Substitutions in a minibinder against a cupin domain protein

The target is a cupin type-2 domain-containing protein from Chiangmaivirus.

Target sequence: MTMVLKDITLDDLHLDELLFHPYPYEQQMVKYITMDGRQMTPSNAEEVLKVKMFGTIKIEGMEKISKKVFDALKQFSHDGPVTCHVFIAAENAPSFPDHTDPDGVLIYVVDGVKNMFVDGKFITLNAGQSVFIPPGTPHRAVNYSASVMMSVGFEKFIVEKL

Starting binder: REFTFEEKAAVALILFAATRVRSRKIARKIKKIAKKPEKKKEENEISDEEMGKKLLKKVLKFLAKNGLKELLEEFKKMLKKHGLLGDDDFDFR

Backbone model:
């Protein structure tokens, strides 16, 4: 089965409304990826400003706050949570080091160009393009230029209840 | 709580650079302008709001001086939307 996302545009994400609102920060949905590839959780925009560099911003749980994203994720038949994180990266912004995820991840580029190493192979994704990364596959992003991407996770329930 | 002027300015600049600026050269120059410390050695009484305004003005002037008309108008529109620039507060000519 080929996994593709519907055409989600940059405007559909309403980033300026989200990032200028205190709620995502108060809910710890905003993460900042630092130069060493680690993640921090700012409590407000001021903490992001203090880093004084154009890093990578991650918004976790976009499906919880965006109806458009929530509806788009309904296309996937998956027995578990389907989540979406958004990564906003300026040119030469830091990214996570090479890693694996226990869950499958669909990468969809909303705007700009994302470069990645996936299973040792260098790939380039333009806006509108996607790639599925199977569980346990080594990968990392390389931010040669600015981009906005969605990372759709096909997760497992922690507690099973019927 | 509501964002301060300088918090809004930081978000605007980051978002503009990540979503509107396609040229790597331009993005680097904007980053350099934004990264430069604004601490005044002669005057330590400049408010955070004034420092934020100066930062935005530097970027606006850079865009204007380099003939980056579309980027200038996009940045002005974003700033006005979030109360960071008045309709008639700044003329770069």

All structures and binding effects here come from computation, and none has been measured.

Q: Is the R1Q, E7M, L15P variant expected to keep, gain or lose binding relative to the starting binder, the first parent?

A: It is likely to lose a great deal. In the parent, Arg1 hydrogen-bonds through its backbone to target Glu26, Glu7 rests on target Ala45, and Leu15 lies against the target's Leu15 and Asp16. The variant cannot be placed reliably. Proline disrupts helices, so L15P in helix 1 is a plausible cause, though it is not tested alone. The parent stays.

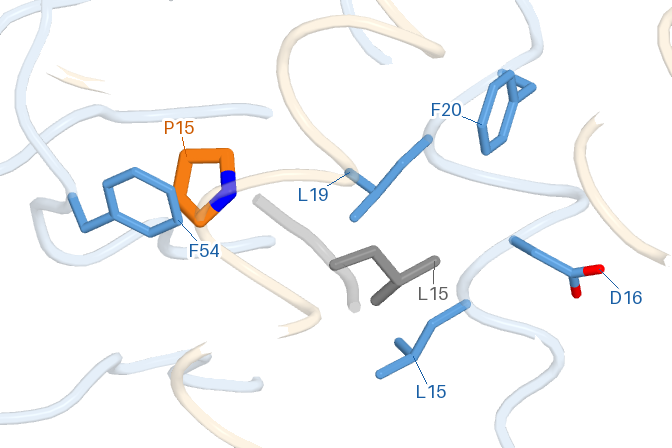
L15P laid onto the parent's pose near target Leu15, Asp16 and Phe20, with the old side chain gray, the new one orange and target residues blue. In every panel, a dashed line is a polar contact in that particular model; a bond that most other predictions lack is treated as absent in the text.

Q: Does the F3S, R20Y variant hold the target more tightly?

A: Seemingly not; its predicted grip loosens. Binder Phe3, in the opening loop, covers target Phe20, His21, Pro22 and Tyr25, while Arg20 in helix 1 only grazes target Leu10. No dependable pose emerges. Serine may be too small and polar for the aromatic patch, but R20Y could also contribute. Neither is kept.

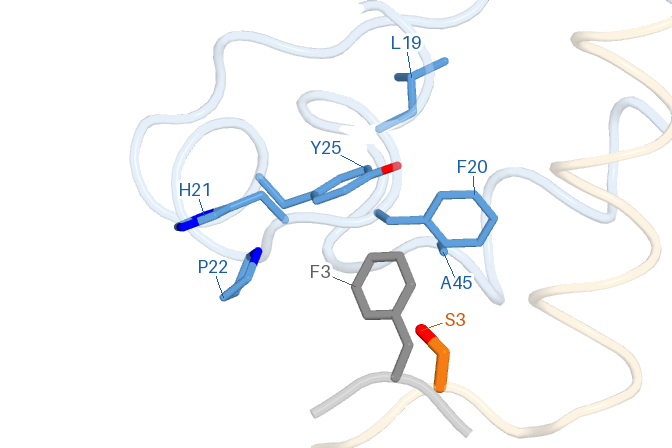
F3S beside target Phe20, His21, Pro22 and Tyr25.

Q: Does the combination I14N, A17M, A27S damage binding?

A: It doesn't; predicted binding improves. In helix 1, Asn14 keeps the old isoleucine's contact with target Ile57, and Met17 keeps the alanine's with target Phe54. Ser27 in helix 2, like Ala27, just brushes target Glu91. Methionine offers an aromatic ring more nonpolar surface, but these similar contacts do not explain the gain. This variant becomes the parent.

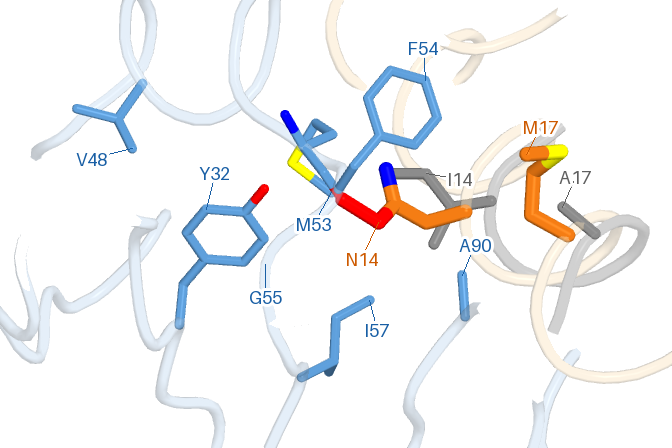
I14N and A17M near target Phe54, Gly55 and Ile57.

Q: Would the A12Q, A34R variant bind more tightly or more loosely than the parent?

A: Far more loosely, by prediction. Ala12 in helix 1 sits against target Phe20, and Ala34 in helix 2 against target Phe54. The variant has no trustworthy placement. Either long polar side chain might crowd a ring that alanine fits closely. Both are discarded.

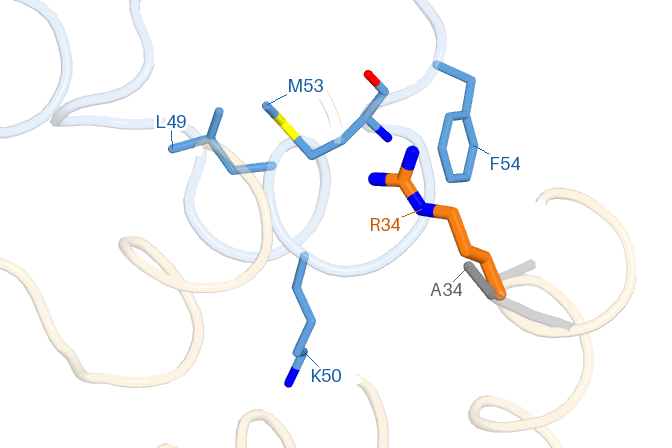
A34R laid onto the parent's pose near target Met53 and Phe54.

Q: Is it true that F3M with R24K would leave binding unaffected?

A: No, binding is predicted to rise. In this parent Phe3 contacts target Tyr25, and the flexible, still nonpolar Met3 reaches target Phe20 as well. Lys24 in helix 2 stays against target Glu91 but trades arginine's salt bridge for a hydrogen bond to the backbone of target Tyr144. Binder Glu6 and Glu7 also escape the like charge of target Glu46. Either substitution may be responsible, and both carry forward.

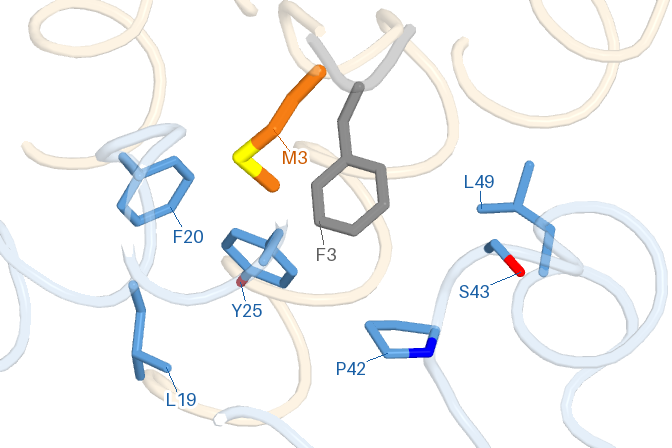
F3M near target Leu19, Phe20 and Tyr25.

Q: Should the L15P, S27N, R28S variant be expected to keep, gain or lose binding?

A: A large loss is likely. The parent's Leu15 nestles against target Leu15, Asp16 and Leu19. In helix 2, Ser27 now hydrogen-bonds to target Glu91, and Arg28 forms a salt bridge with it. Again the proline-bearing variant has no reliable pose, which suggests a disturbed helix, although removing the charge at 28 could also matter. The parent stands.

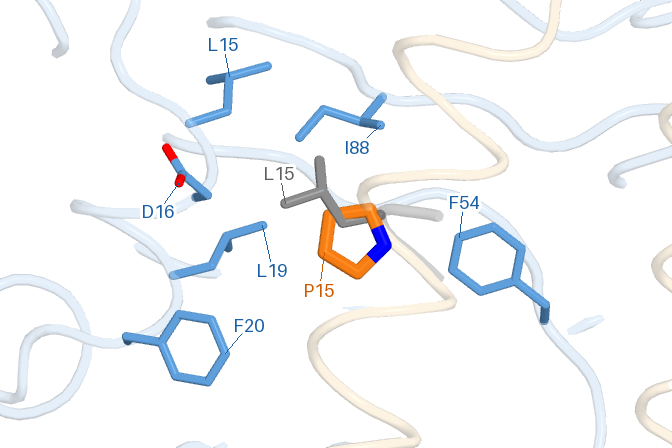
L15P near target Leu15, Asp16 and Leu19.

Q: Does the D48Y variant grip the target more firmly?

A: Seemingly yes, in the prediction. Binder Asp48 in helix 3 lies close to target Glu46, acid against acid. Tyr48 is neutral and settles against target Ala45 and Glu46, so the gain probably comes from replacing repulsion with packing. Binder Asn14 and His82 also gain hydrogen bonds to the backbones of target Gly55 and Asp16, respectively. D48Y joins the parent.

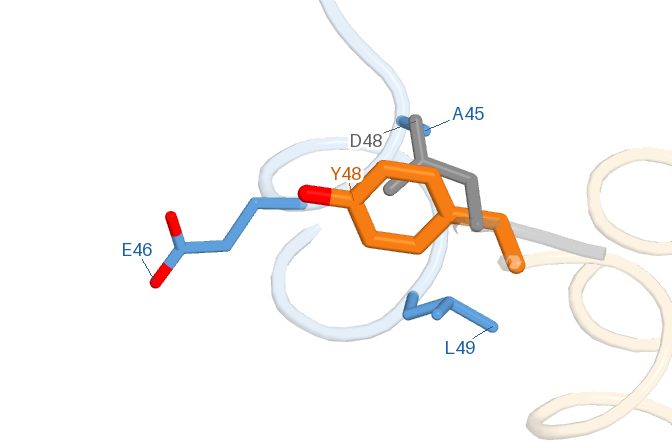
D48Y beside target Ala45, Glu46 and Leu49.

Q: Do A18K and R20I together harm binding?

A: They do; predicted binding suffers badly. Ala18 in helix 1 fits against target Ile88 and Ala89. Lys18 also reaches target Phe54 and Ala90 and bonds to the Gly55 backbone, but binder Asn14 loses its backbone partners and Lys31 its salt bridge with target Glu91. Ile20 gives up only a faint touch on target Leu10. The long, charged lysine probably unsettles a snug site. Neither is retained.

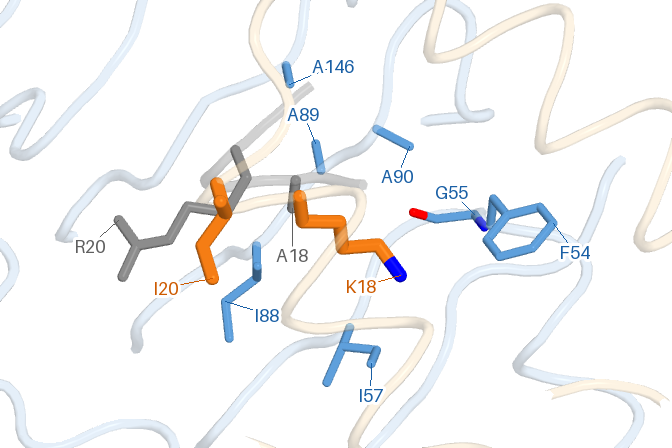
A18K and R20I, with target Phe54, Gly55, Ile88 and Ala89.

Q: Does the E6M, N14D, K35I variant bind more tightly or more loosely than the parent?

A: More loosely, according to the model. Met6 in helix 1 makes firmer contact with target Ala45 and Leu49 than glutamate does, and Ile35 in helix 2 keeps lysine's contact with target Phe54. Asn14 hydrogen-bonds to the backbones of target Lys52 and Gly55 and touches Ile57, whereas Asp14 bonds instead to target Tyr32 and the Phe54 backbone. A charged carboxylate, lacking the amide's donor group, may suit this loop less well. The parent is unchanged.

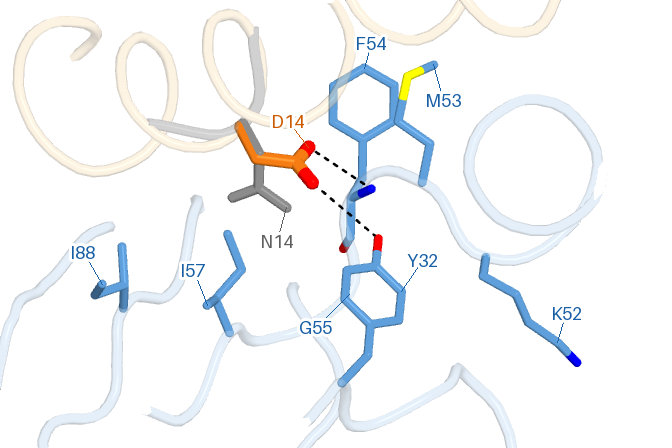
N14D among target Tyr32, Lys52, Phe54 and Gly55.

Q: Would R1N with N14T leave binding as it is?

A: No, predicted binding drops. Binder residue 1 scarcely reaches target Glu26 in either form. Thr14 still touches target Ile57, but bonds to the backbone of target Met53 in place of Lys52 and Gly55. Threonine's shorter reach is the likelier cause, though this step does not isolate it. Both are set aside.

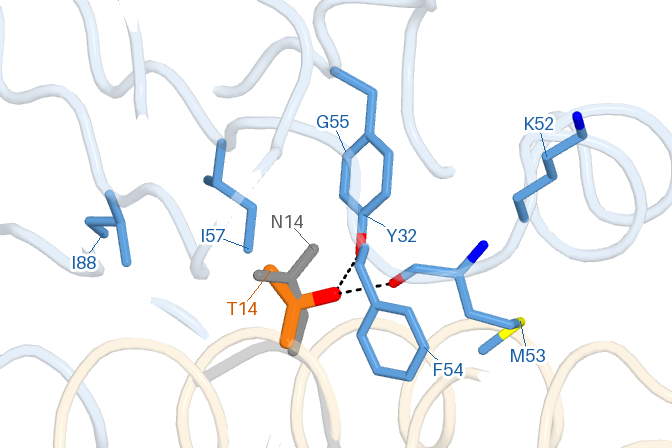
N14T near target Lys52, Met53, Gly55 and Ile57.

Q: Is the A10F, N14V, V21T variant expected to keep, gain or lose binding?

A: It is likely to lose binding. In helix 1, Ala10 contacts target Lys52 and Met53, while the bulkier Phe10 meets target Tyr32, Val48, Val51 and Lys52. Val14 keeps target Ile57, but its side chain cannot hydrogen-bond. Thr21, in a loop, loses valine's marginal contact with target Ala146. Binder Lys24 and Lys31 also lose bonds to target Tyr144 and Glu91, so the added packing may not repay the polar losses. The parent stays.

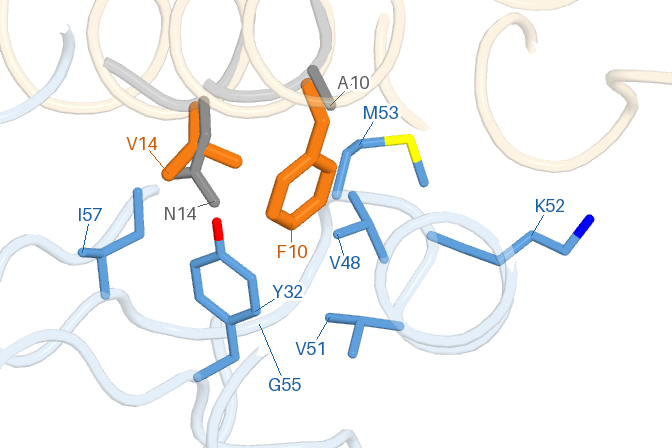
N14V and A10F near target Tyr32, Val48, Lys52 and Ile57.

Q: Does the H82F variant hold on more tightly?

A: Seemingly not; its predicted grip loosens sharply. His82 in helix 4 lies against target Asp16 and Phe20 and hydrogen-bonds to both the side chain and backbone of Asp16. Phe82 keeps the packing but has no ring nitrogens to make those bonds. Their loss probably explains the fall, despite a new salt bridge from binder Arg20 to target Asp16. His82 remains.

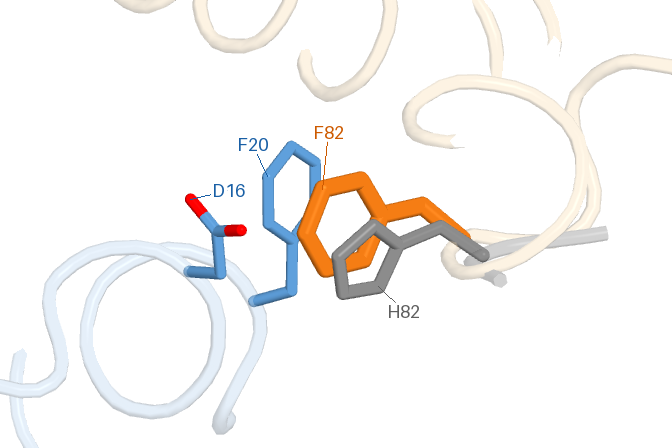
H82F beside target Asp16 and Phe20.

Q: Does A18Q damage binding?

A: It does; predicted binding suffers severely. Binder Ala18 tucks against target Ile88 and Ala89, and with glutamine there no credible pose is found. Glutamine is neutral, so this result and the earlier lysine variant suggest too little room for a long polar side chain, charged or not. Ala18 is kept.

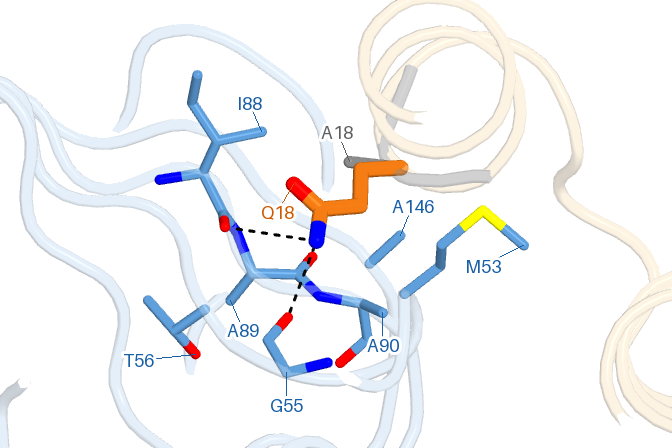
A18Q near target Gly55, Ile88 and Ala89.

Q: Would the N14Y variant bind more tightly or more loosely than the parent?

A: Much more loosely, the model predicts. Binder Tyr14 spreads over target Met53, Phe54, Gly55, Ile57 and Ile88 and bonds to the backbones of Gly55 and Ile88. Yet asparagine's bond to target Lys52 is gone, binder Ala18 leaves target Ala89, and binder Lys35 leaves target Phe54. The large ring may gain its contacts by displacing its neighbors. Asn14 stays.

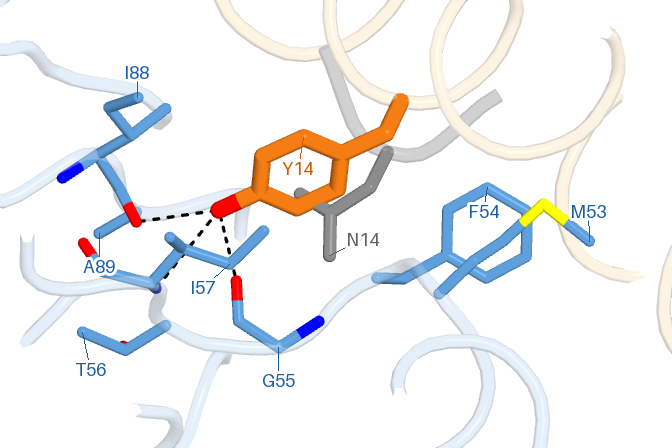
N14Y among target Met53, Phe54, Gly55, Ile57 and Ile88.

Q: Is it true that L13F with K31I would make no difference to binding?

A: No, binding is expected to fall. In helix 1, Leu13 contacts target Met53, while Phe13 shifts to target Phe54. In helix 2, Ile31 keeps lysine's contact with target Phe54 but loses its salt bridge and backbone hydrogen bond with target Glu91. Losing that charge pairing is a reasonable explanation, though L13F may share the blame. Neither carries forward.

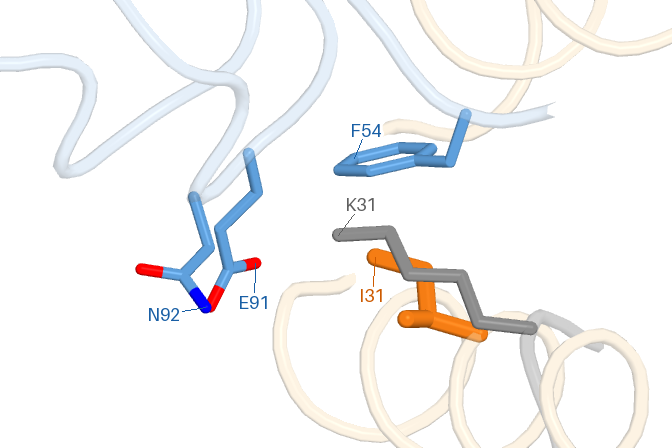
K31I near target Phe54, Glu91 and Asn92.

Q: Is the E7F variant expected to keep, gain or lose binding?

A: It is likely to lose binding. Glu7 in helix 1 rests on target Val48, whereas Phe7 turns to target Tyr25 and Pro42. Meanwhile binder Asn14 and His82 lose their bonds to the backbones of target Lys52 and Asp16. The ring may shift the binder enough to strain these distant contacts. The parent is retained.

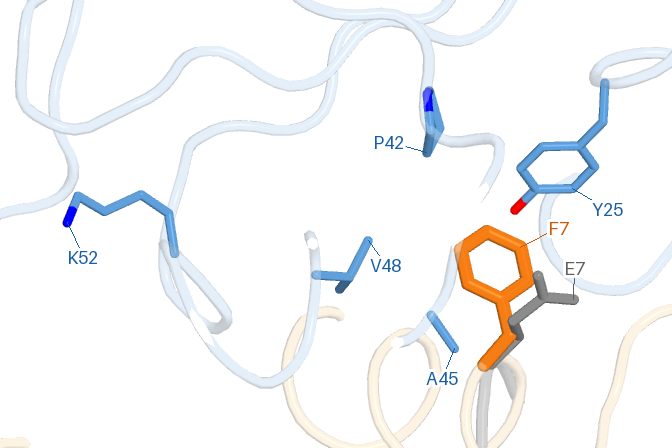
E7F near target Tyr25, Pro42 and Val48.

The best design carries F3M, I14N, A17M, R24K, A27S and D48Y, and is predicted to bind far better than the start, with a confidently modelled interface.

Final binder: REMTFEEKAAVALNLFMATRVRSKKISRKIKKIAKKPEKKKEENEISYEEMGKKLLKKVLKFLAKNGLKELLEEFKKMLKKHGLLGDDDFDFR

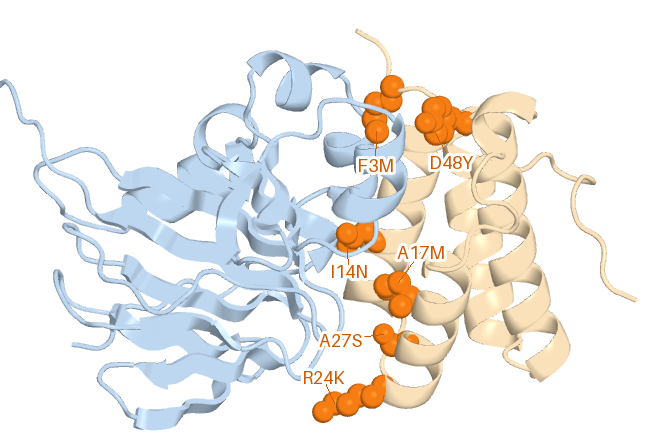
The final complex, with the target pale blue, the binder pale orange and side chains that differ from the start as orange spheres.

The predictions favor an unbroken helix 1 with closely fitting nonpolar residues: binder Val11 and Ala12 at target Phe20, Leu15 at the target's Leu15 and Leu19, and Ala18 at target Ile88 and Ala89. They also favor a nonpolar residue at binder position 3, near target Tyr25, and a neutral one such as tyrosine at 48, beside target Glu46.

The preferred polar contacts are binder Asn14 with the backbone of target Lys52 and Gly55, His82 with target Asp16, and the basic Lys24, Arg28 and Lys31 around target Glu91. The predictions argue against an acid at binder position 48, long polar residues at 18, tyrosine at 14, phenylalanine at 7 or 82, and probably proline at 15. On this target, extra contacts do not appear to pay when they cost established hydrogen bonds.